A minibinder against a Pseudonocardiaceae tetratricopeptide repeat protein

The starting design is a 73-residue minibinder with four helices, all of which touch the target, a Tetratrico peptide repeat group 5 domain-containing protein from Pseudonocardiaceae. Structures and binding outcomes here are all computed, with nothing measured.

Target sequence: MSDHDLTRRGVELRHEDRHEEAVRTLREAVAAGEPDAPRELAYALLGTERPREAVKMLKRAIKSGRVDLYGLLGSIAAELGEVKVAEKAYRNAIEKGDVEALNDYAVFLQDEERFDEAREVLQRSAELGDTLAPGNLVVLYSEDLDDPATAAKVGERYLGPRSPGVYAALAAVYARLGRLGEAEGLFRQAIELDAPRIHQRYARFLWRYREDLKAAEEEFWEGFNHDEEGWSSGLGEFLLGQGRVDEARAVLERGLAWGDLAARDLLEDLNQR

Starting design: MRFDQEYEELFEPLSAESLLSLVEEYFPPFLPQFERAYERYERSGGSERSLRRLRRLAARFYFFYYFYRRAAR

The two are predicted to dock like this:
Amino acid sequence: MSDHDLTRRGVELRHEDRHEEAVRTLREAVAAGEPDAPRELAYALLGTERPREAVKMLKRAIKSGRVDLYGLLGSIAAELGEVKVAEKAYRNAIEKGDVEALNDYAVFLQDEERFDEAREVLQRSAELGDTLAPGNLVVLYSEDLDDPATAAKVGERYLGPRSPGVYAALAAVYARLGRLGEAEGLFRQAIELDAPRIHQRYARFLWRYREDLKAAEEEFWEGFNHDEEGWSSGLGEFLLGQGRVDEARAVLERGLAWGDLAARDLLEDLNQR
Amino acid sequence: MRFDQEYEELFEPLSAESLLSLVEEYFPPFLPQFERAYERYERSGGSERSLRRLRRLAARFYFFYYFYRRAAR
Repeated sequence: MSDHDLTRRGVELRHEDRHEEAVRTLREAVAAGEPDAPRELAYALLGTERPREAVKMLKRAIKSGRVDLYGLLGSIAAELGEVKVAEKAYRNAIEKGDVEALNDYAVFLQDEERFDEAREVLQRSAELGDTLAPGNLVVLYSEDLDDPATAAKVGERYLGPRSPGVYAALAAVYARLGRLGEAEGLFRQAIELDAPRIHQRYARFLWRYREDLKAAEEEFWEGFNHDEEGWSSGLGEFLLGQGRVDEARAVLERGLAWGDLAARDLLEDLNQR
Repeated sequence: MRFDQEYEELFEPLSAESLLSLVEEYFPPFLPQFERAYERYERSGGSERSLRRLRRLAARFYFFYYFYRRAAR
């Protein structure tokens, strides 16, 4: 058997939604010393609502020499609200040369409202070529620093195929600045790059900024055609905004059957009226 | 583990109260961080910035729990 047989099996189980079997198999993989097992076990534990067990396991692995796991420990601790553990883990990751941890550390700093520090860390991450950092920097300038002019300059600097998220982020900034034609051009480019949830984002732009209800509705349906996460709640919200309650309910009920968590809450709100 | 901030608007249709209920039900281990942001939202009188932060947190919890589980489909 290869050194990765249990780990590979555990990953397969997780992808098949057999999460408890995945955890059991990956614990065996860790015990067998398989090198990728600690990281994959952490993912499996997250999927079973056991992030604190993931933290405990990661701390043990790091203590035994796996310093490459500091970034993951930082991310999980941050989501648990364990601020001191998270920051220490991120700083250790960065000190050990984990450049990808810079982007995650910046997101943590944003959550803690340490915006100037977040800006510095995101600038460094973007300069080192991280694919997510430029879009995050645009959002930080626009939303957290309330400086959409600088956000636009940053977005324009980083346009390119390496950062598809920059196109949609910049489009949103241009829309906020009233540069609607330029925003629409960027949304179309983001569609060509297959950016996540881009049809819903473009639909909202058409709805809110162009007030083109027909085009917006057509684009919300493109979100469905592309199996975008949250398509039914997005379309449902649009239909409710038009007073089309029966149509919205039907769309939301369809999305709920496929696990759209926002559709459930929207339907509960409708039923309580 | 790398959250794609393009998913920040995943729960845009939900009120802050709906977001709190969703986190309490589906992401209980992450509730303490969410509750701190929710208290800031309340103190701000419901500011748009603080509501955006609640949406971002909920989307990130969903991403860690649910979206990674789905990514292999």

The binder's N-terminal loop rests on target L132, and helix 1 runs past target R197 and R201. Helix 2 lies against target L261 and R264, and helix 3 covers target P51, E79 and L80. Helix 4 presents arginines to target D111, E113 and D144, followed by a run of aromatic side chains.

Round 1 brings Q33N and Y66R. Provided both are present, the binder's hold on the target is predicted to tighten. Q33 leans on target E79 and G81, whereas the shorter asparagine also touches L80 and hydrogen bonds to the backbone of A78 and E79. Y66 only grazes target E229, while arginine forms a salt bridge with it. Binder F3 also gains backbone hydrogen bonds to target N103 and D104. Either change could be responsible, and both enter the running best.

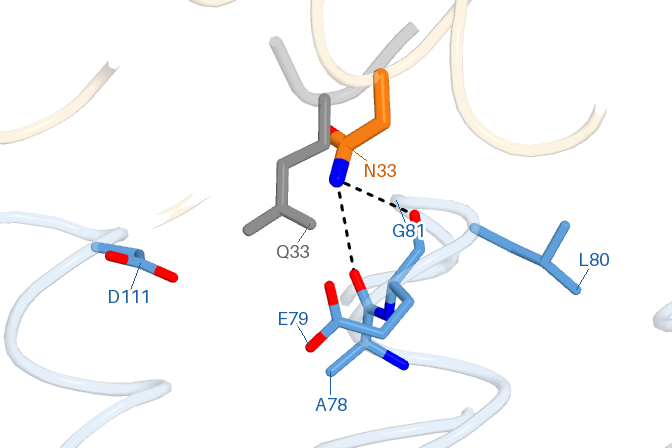
Q33N beside target A78, E79, L80 and G81, with the old side chain gray, the new one orange and target residues blue. Each close-up shows one of several predicted models, with close polar atoms joined by dashes; the description keeps to bonds found in a majority of the models.

Round 2 tries R52M, R53T and R73L. For this binder, the set is modelled as roughly binding-neutral. Methionine stays against target E143 but gives up the salt bridge to D144. Threonine trades a salt bridge with target E113 for a hydrogen bond, and binder position 73 has little contact to lose. These arginines appear replaceable, but the running best stands.

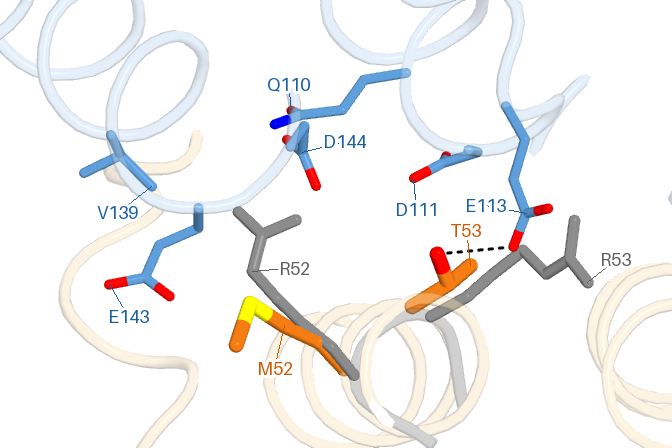
R53T and R52M near target D111, E113, E143 and D144.

Following R2I, F3I and F27D in round 3, the binder is expected to bind far less tightly. I2 cannot keep the arginine's salt bridge to target D130. I3 retains the backbone hydrogen bonds but loses the ring's contact with target V107. F27 hardly meets the target, so any cost of aspartate there may lie in the binder's own fold. None is kept.

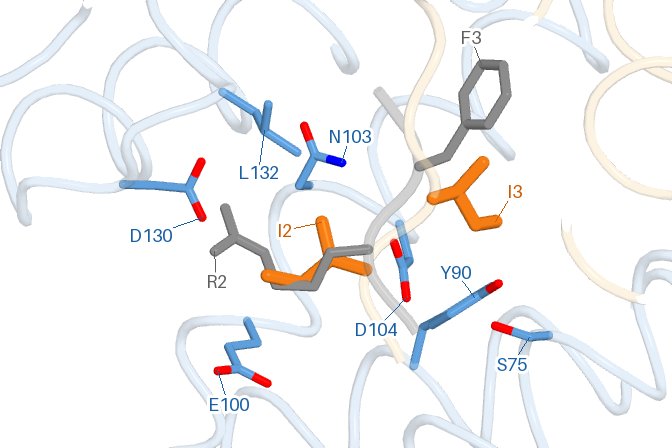
F3I and R2I among target E100, N103, D104, D130 and L132.

Assuming the binder acquires D4K, L14E and R60E in round 4, the predicted complex is far less stable. No reliable pose emerges, so only the old contacts offer clues. D4 touches target L132, L14 sits on the nonpolar target residues A262 and L266, and R60 pairs with target E79 and D111. The glutamates would plausibly put charge on a greasy patch and an acid between acids. The changes are dropped.

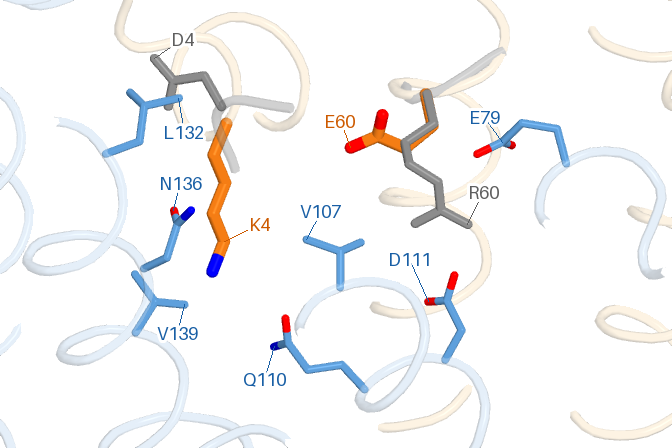
R60E and D4K laid onto the earlier design's pose, near target E79, V107, D111 and L132.

Round 5, R2V with R49Y: probably a worse binder, by prediction. Valine stays against target E100 and L132 but loses the D130 salt bridge. Tyrosine lies on target E113 and F115 without the arginine's hydrogen bond to the D144 backbone. Either lost polar contact could matter, and neither change is kept.

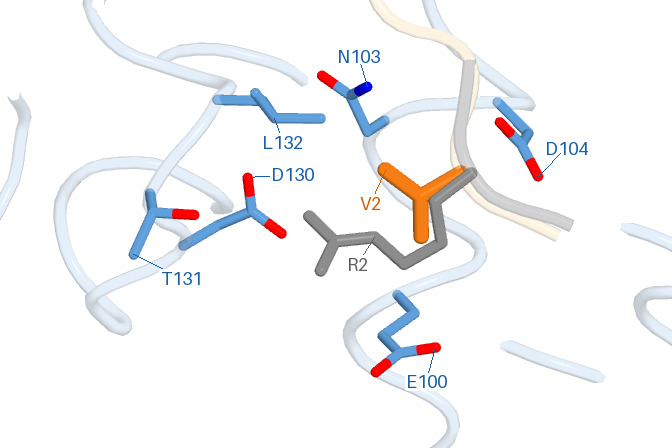
R2V beside target E100, N103, D130 and L132.

For round 6, consider R53K and L57K. Relative to the running best, computed affinity is about level. K53 leaves target E113 for the backbone of D111, and K57 forms a salt bridge with target D111, which leucine only brushed. Gains and losses may cancel, and the running best stays.

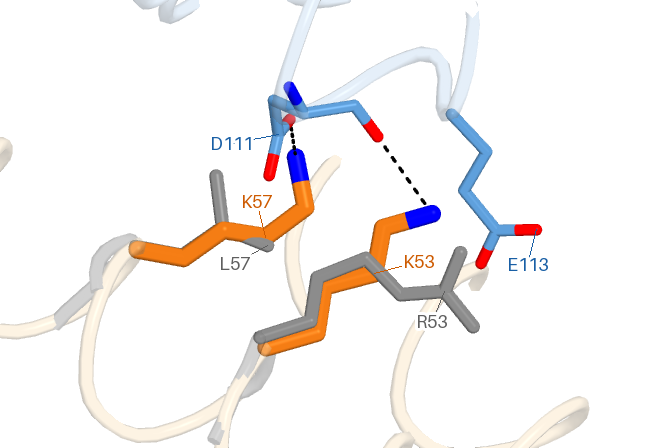
R53K and L57K with target D111 and E113.

Round 7 brings E6M, L10S and Y26I. With these present, the binder's hold is predicted to loosen. Methionine reaches target A168 and A169 but forfeits the salt bridge to R201. The small serine loses leucine's contact with target E229, and isoleucine keeps target L261 but not R264. Reduced packing at binder positions 10 and 26 may contribute. The set is discarded.

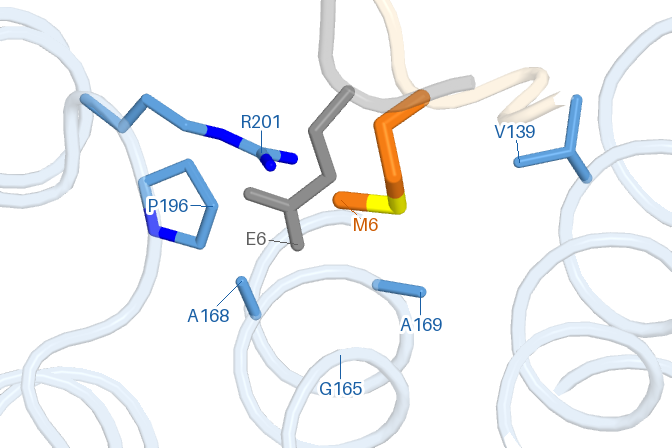
E6M near target G165, A168, A169 and R201.

Round 8 tries E6D and R53K, which for this binder are computed to be about neutral. Aspartate preserves the salt bridge to target R201 despite its shorter reach, and lysine again swaps target E113 for the D111 backbone. Both changes conserve charge, and neither is carried forward.

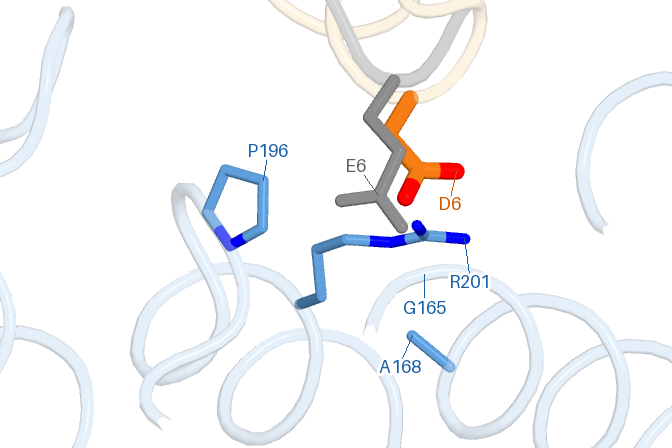
E6D near target G165, A168, P196 and R201.

Following R2K, E6R and E25P in round 9, predicted binding is far weaker. Lysine keeps the salt bridge to target D130. R6 puts a positive charge beside target R201, where glutamate had paired with it. P25 loses the salt bridge to target R264, and proline, lacking a backbone NH, may also disturb helix 2. The running best is unchanged.

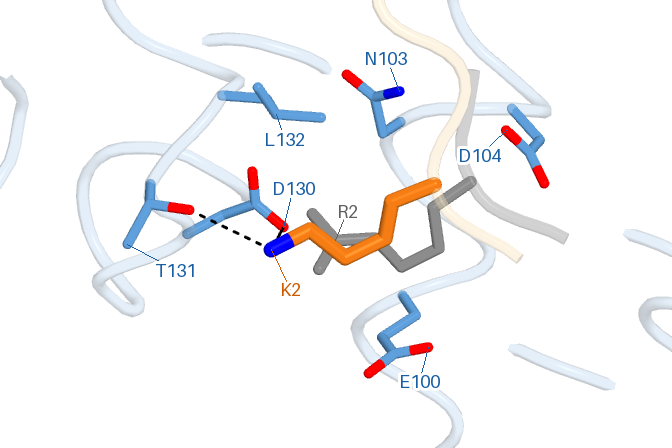
R2K beside target E100, D130, T131 and L132.

Assuming the binder takes on E6R, S21R and E25R in round 10, the complex is expected to be more stable. S21 scarcely reaches the target, but arginine there forms salt bridges with target D265, E268 and D269. R25 gives up glutamate's pairing with target R264 and engages D265 and E268. This acidic cluster seems to outweigh the like charges now facing target R264 and, from binder R6, target R201. R6 is not shown to help, but it is evidently tolerable, which shifts suspicion in round 9 toward the proline. All three changes join the running best.

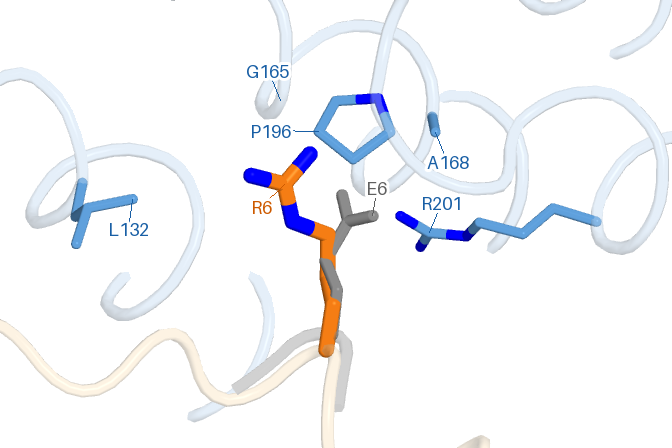
E6R near target L132, G165, P196 and R201.

Round 11, F3H with Y68E: probably a weaker binder, as modelled. Histidine still touches target V107, with a backbone hydrogen bond moving from D104 to N136. Y68 covers target Y43, L46 and G47, whereas glutamate keeps only Y43 of these and sits near target E40, though its backbone bonds to target R14. Lost aromatic packing and charge repulsion are plausible costs. Both changes are dropped.

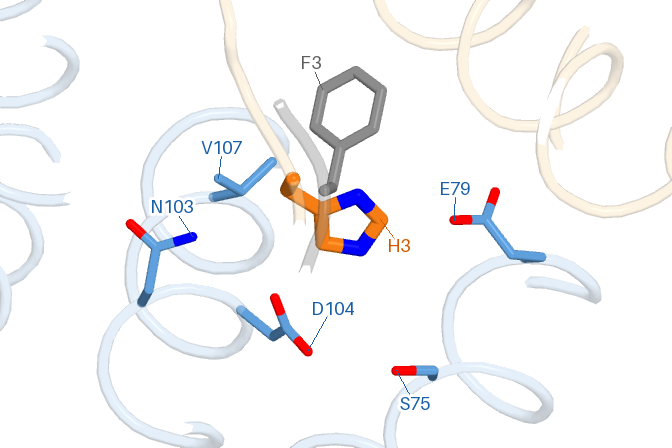
F3H among target S75, E79, N103, D104 and V107.

For round 12, consider F30Y and F67Y. Predicted affinity is neither clearly raised nor lowered. Y30 keeps the ring on target P51, E79 and L80 and adds a hydrogen bond to E79, while Y67 keeps the same contacts with target R14 and Y43. The new bond may only repay the cost of taking a hydroxyl out of water. The running best stays.

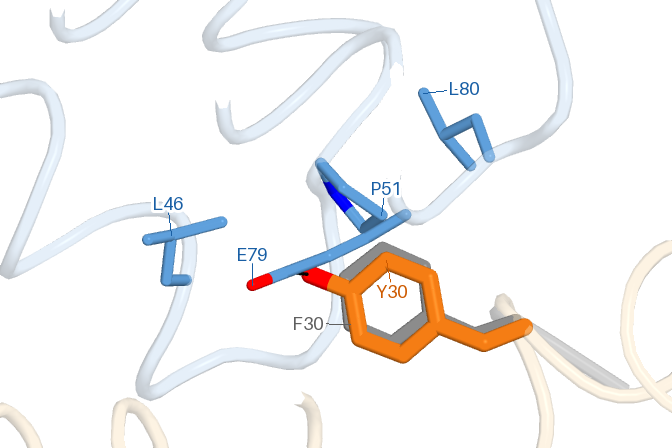
F30Y against target L46, P51, E79 and L80.

Round 13 brings F11L and Y62F. Provided both are present, the modelled hold loosens greatly. Without its hydroxyl, F62 still touches target L261 but loses both the hydrogen bond and the packing with E229. L11 loses phenylalanine's faint contact with target A262. The hydroxyl is a natural suspect, although F11 may support the binder's own fold. Neither change is kept.

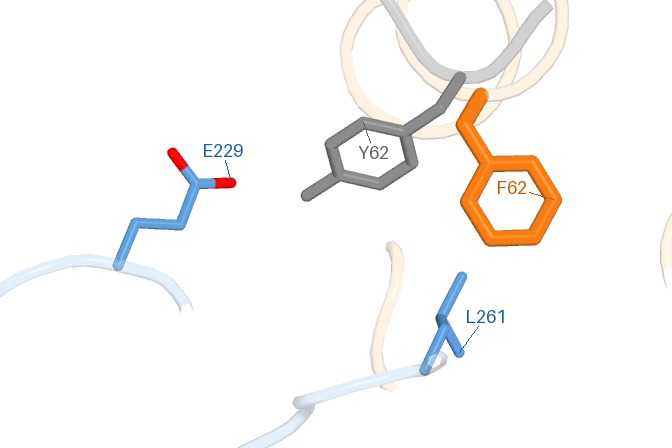
Y62F with target E229 and L261.

Round 14 tries F3H, F67Y and Y68E. For this binder, the combination is predicted to hinder binding. Y67 gains a hydrogen bond to target E40, but H3 loses the backbone bonds to target N103 and D104, and E68 all but leaves the surface that tyrosine covered. Adding F67Y does not rescue the pair from round 11, and the set is dropped.

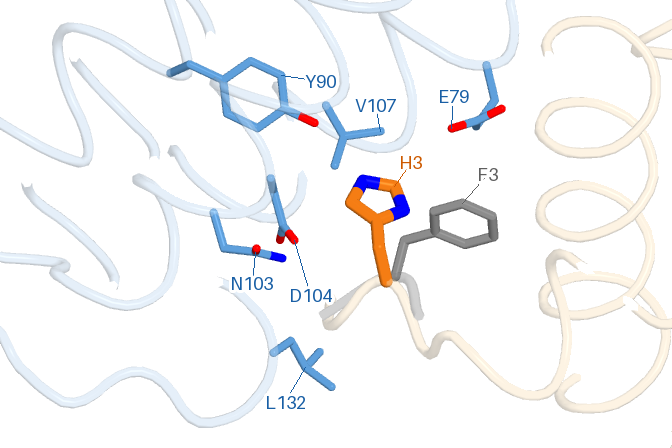
F3H near target N103, D104, V107 and L132.

Following F11V and R73K in round 15, the binder is expected to bind less tightly. F11 and R73 only skim target A262 and W258, respectively, and neither replacement makes a lasting contact, so direct contacts explain little. Binder Y62 does lose its hydrogen bond to target E229, hinting that a large residue at position 11 helps to place it. The changes are not kept.

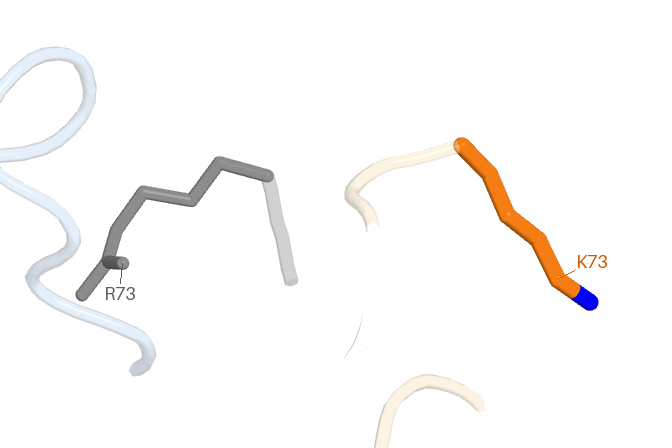
R73K, with the old binder laid onto the new pose and no target residue close enough to draw.

The best design overall carries Q33N and Y66R from round 1 and E6R, S21R and E25R from round 10. It is predicted to bind far better than the start, with a confidently modelled interface.

Final design: MRFDQRYEELFEPLSAESLLRLVERYFPPFLPNFERAYERYERSGGSERSLRRLRRLAARFYFFYRFYRRAAR

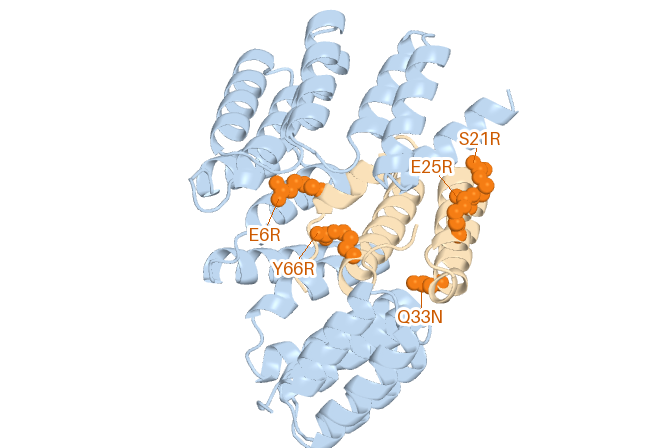
The final complex, with the target pale blue, the binder pale orange and side chains that differ from the start as orange spheres.

The predictions favor positive side chains facing this target's acidic patches: binder arginines at 21 and 25 for target D265, E268 and D269, at 2 for target D130, and at 60 for target D111. They also favor a short amide at binder position 33, against the target backbone at A78 and E79, together with arginine at 66. Around these, they favor keeping binder L10 and L14 for packing, aromatic rings at 3, 11, 26 and 68, and a tyrosine at 62 that can hydrogen bond to target E229. Because the changes came in groups, each single preference is an inference.

Binder positions 52, 53 and 57 look tolerant, and 30 and 67 accept either phenylalanine or tyrosine. The predictions argue against proline in helix 2, smaller side chains at 11, and acids at binder positions 14, 60 or 68, where they would face nonpolar or already acidic target surface.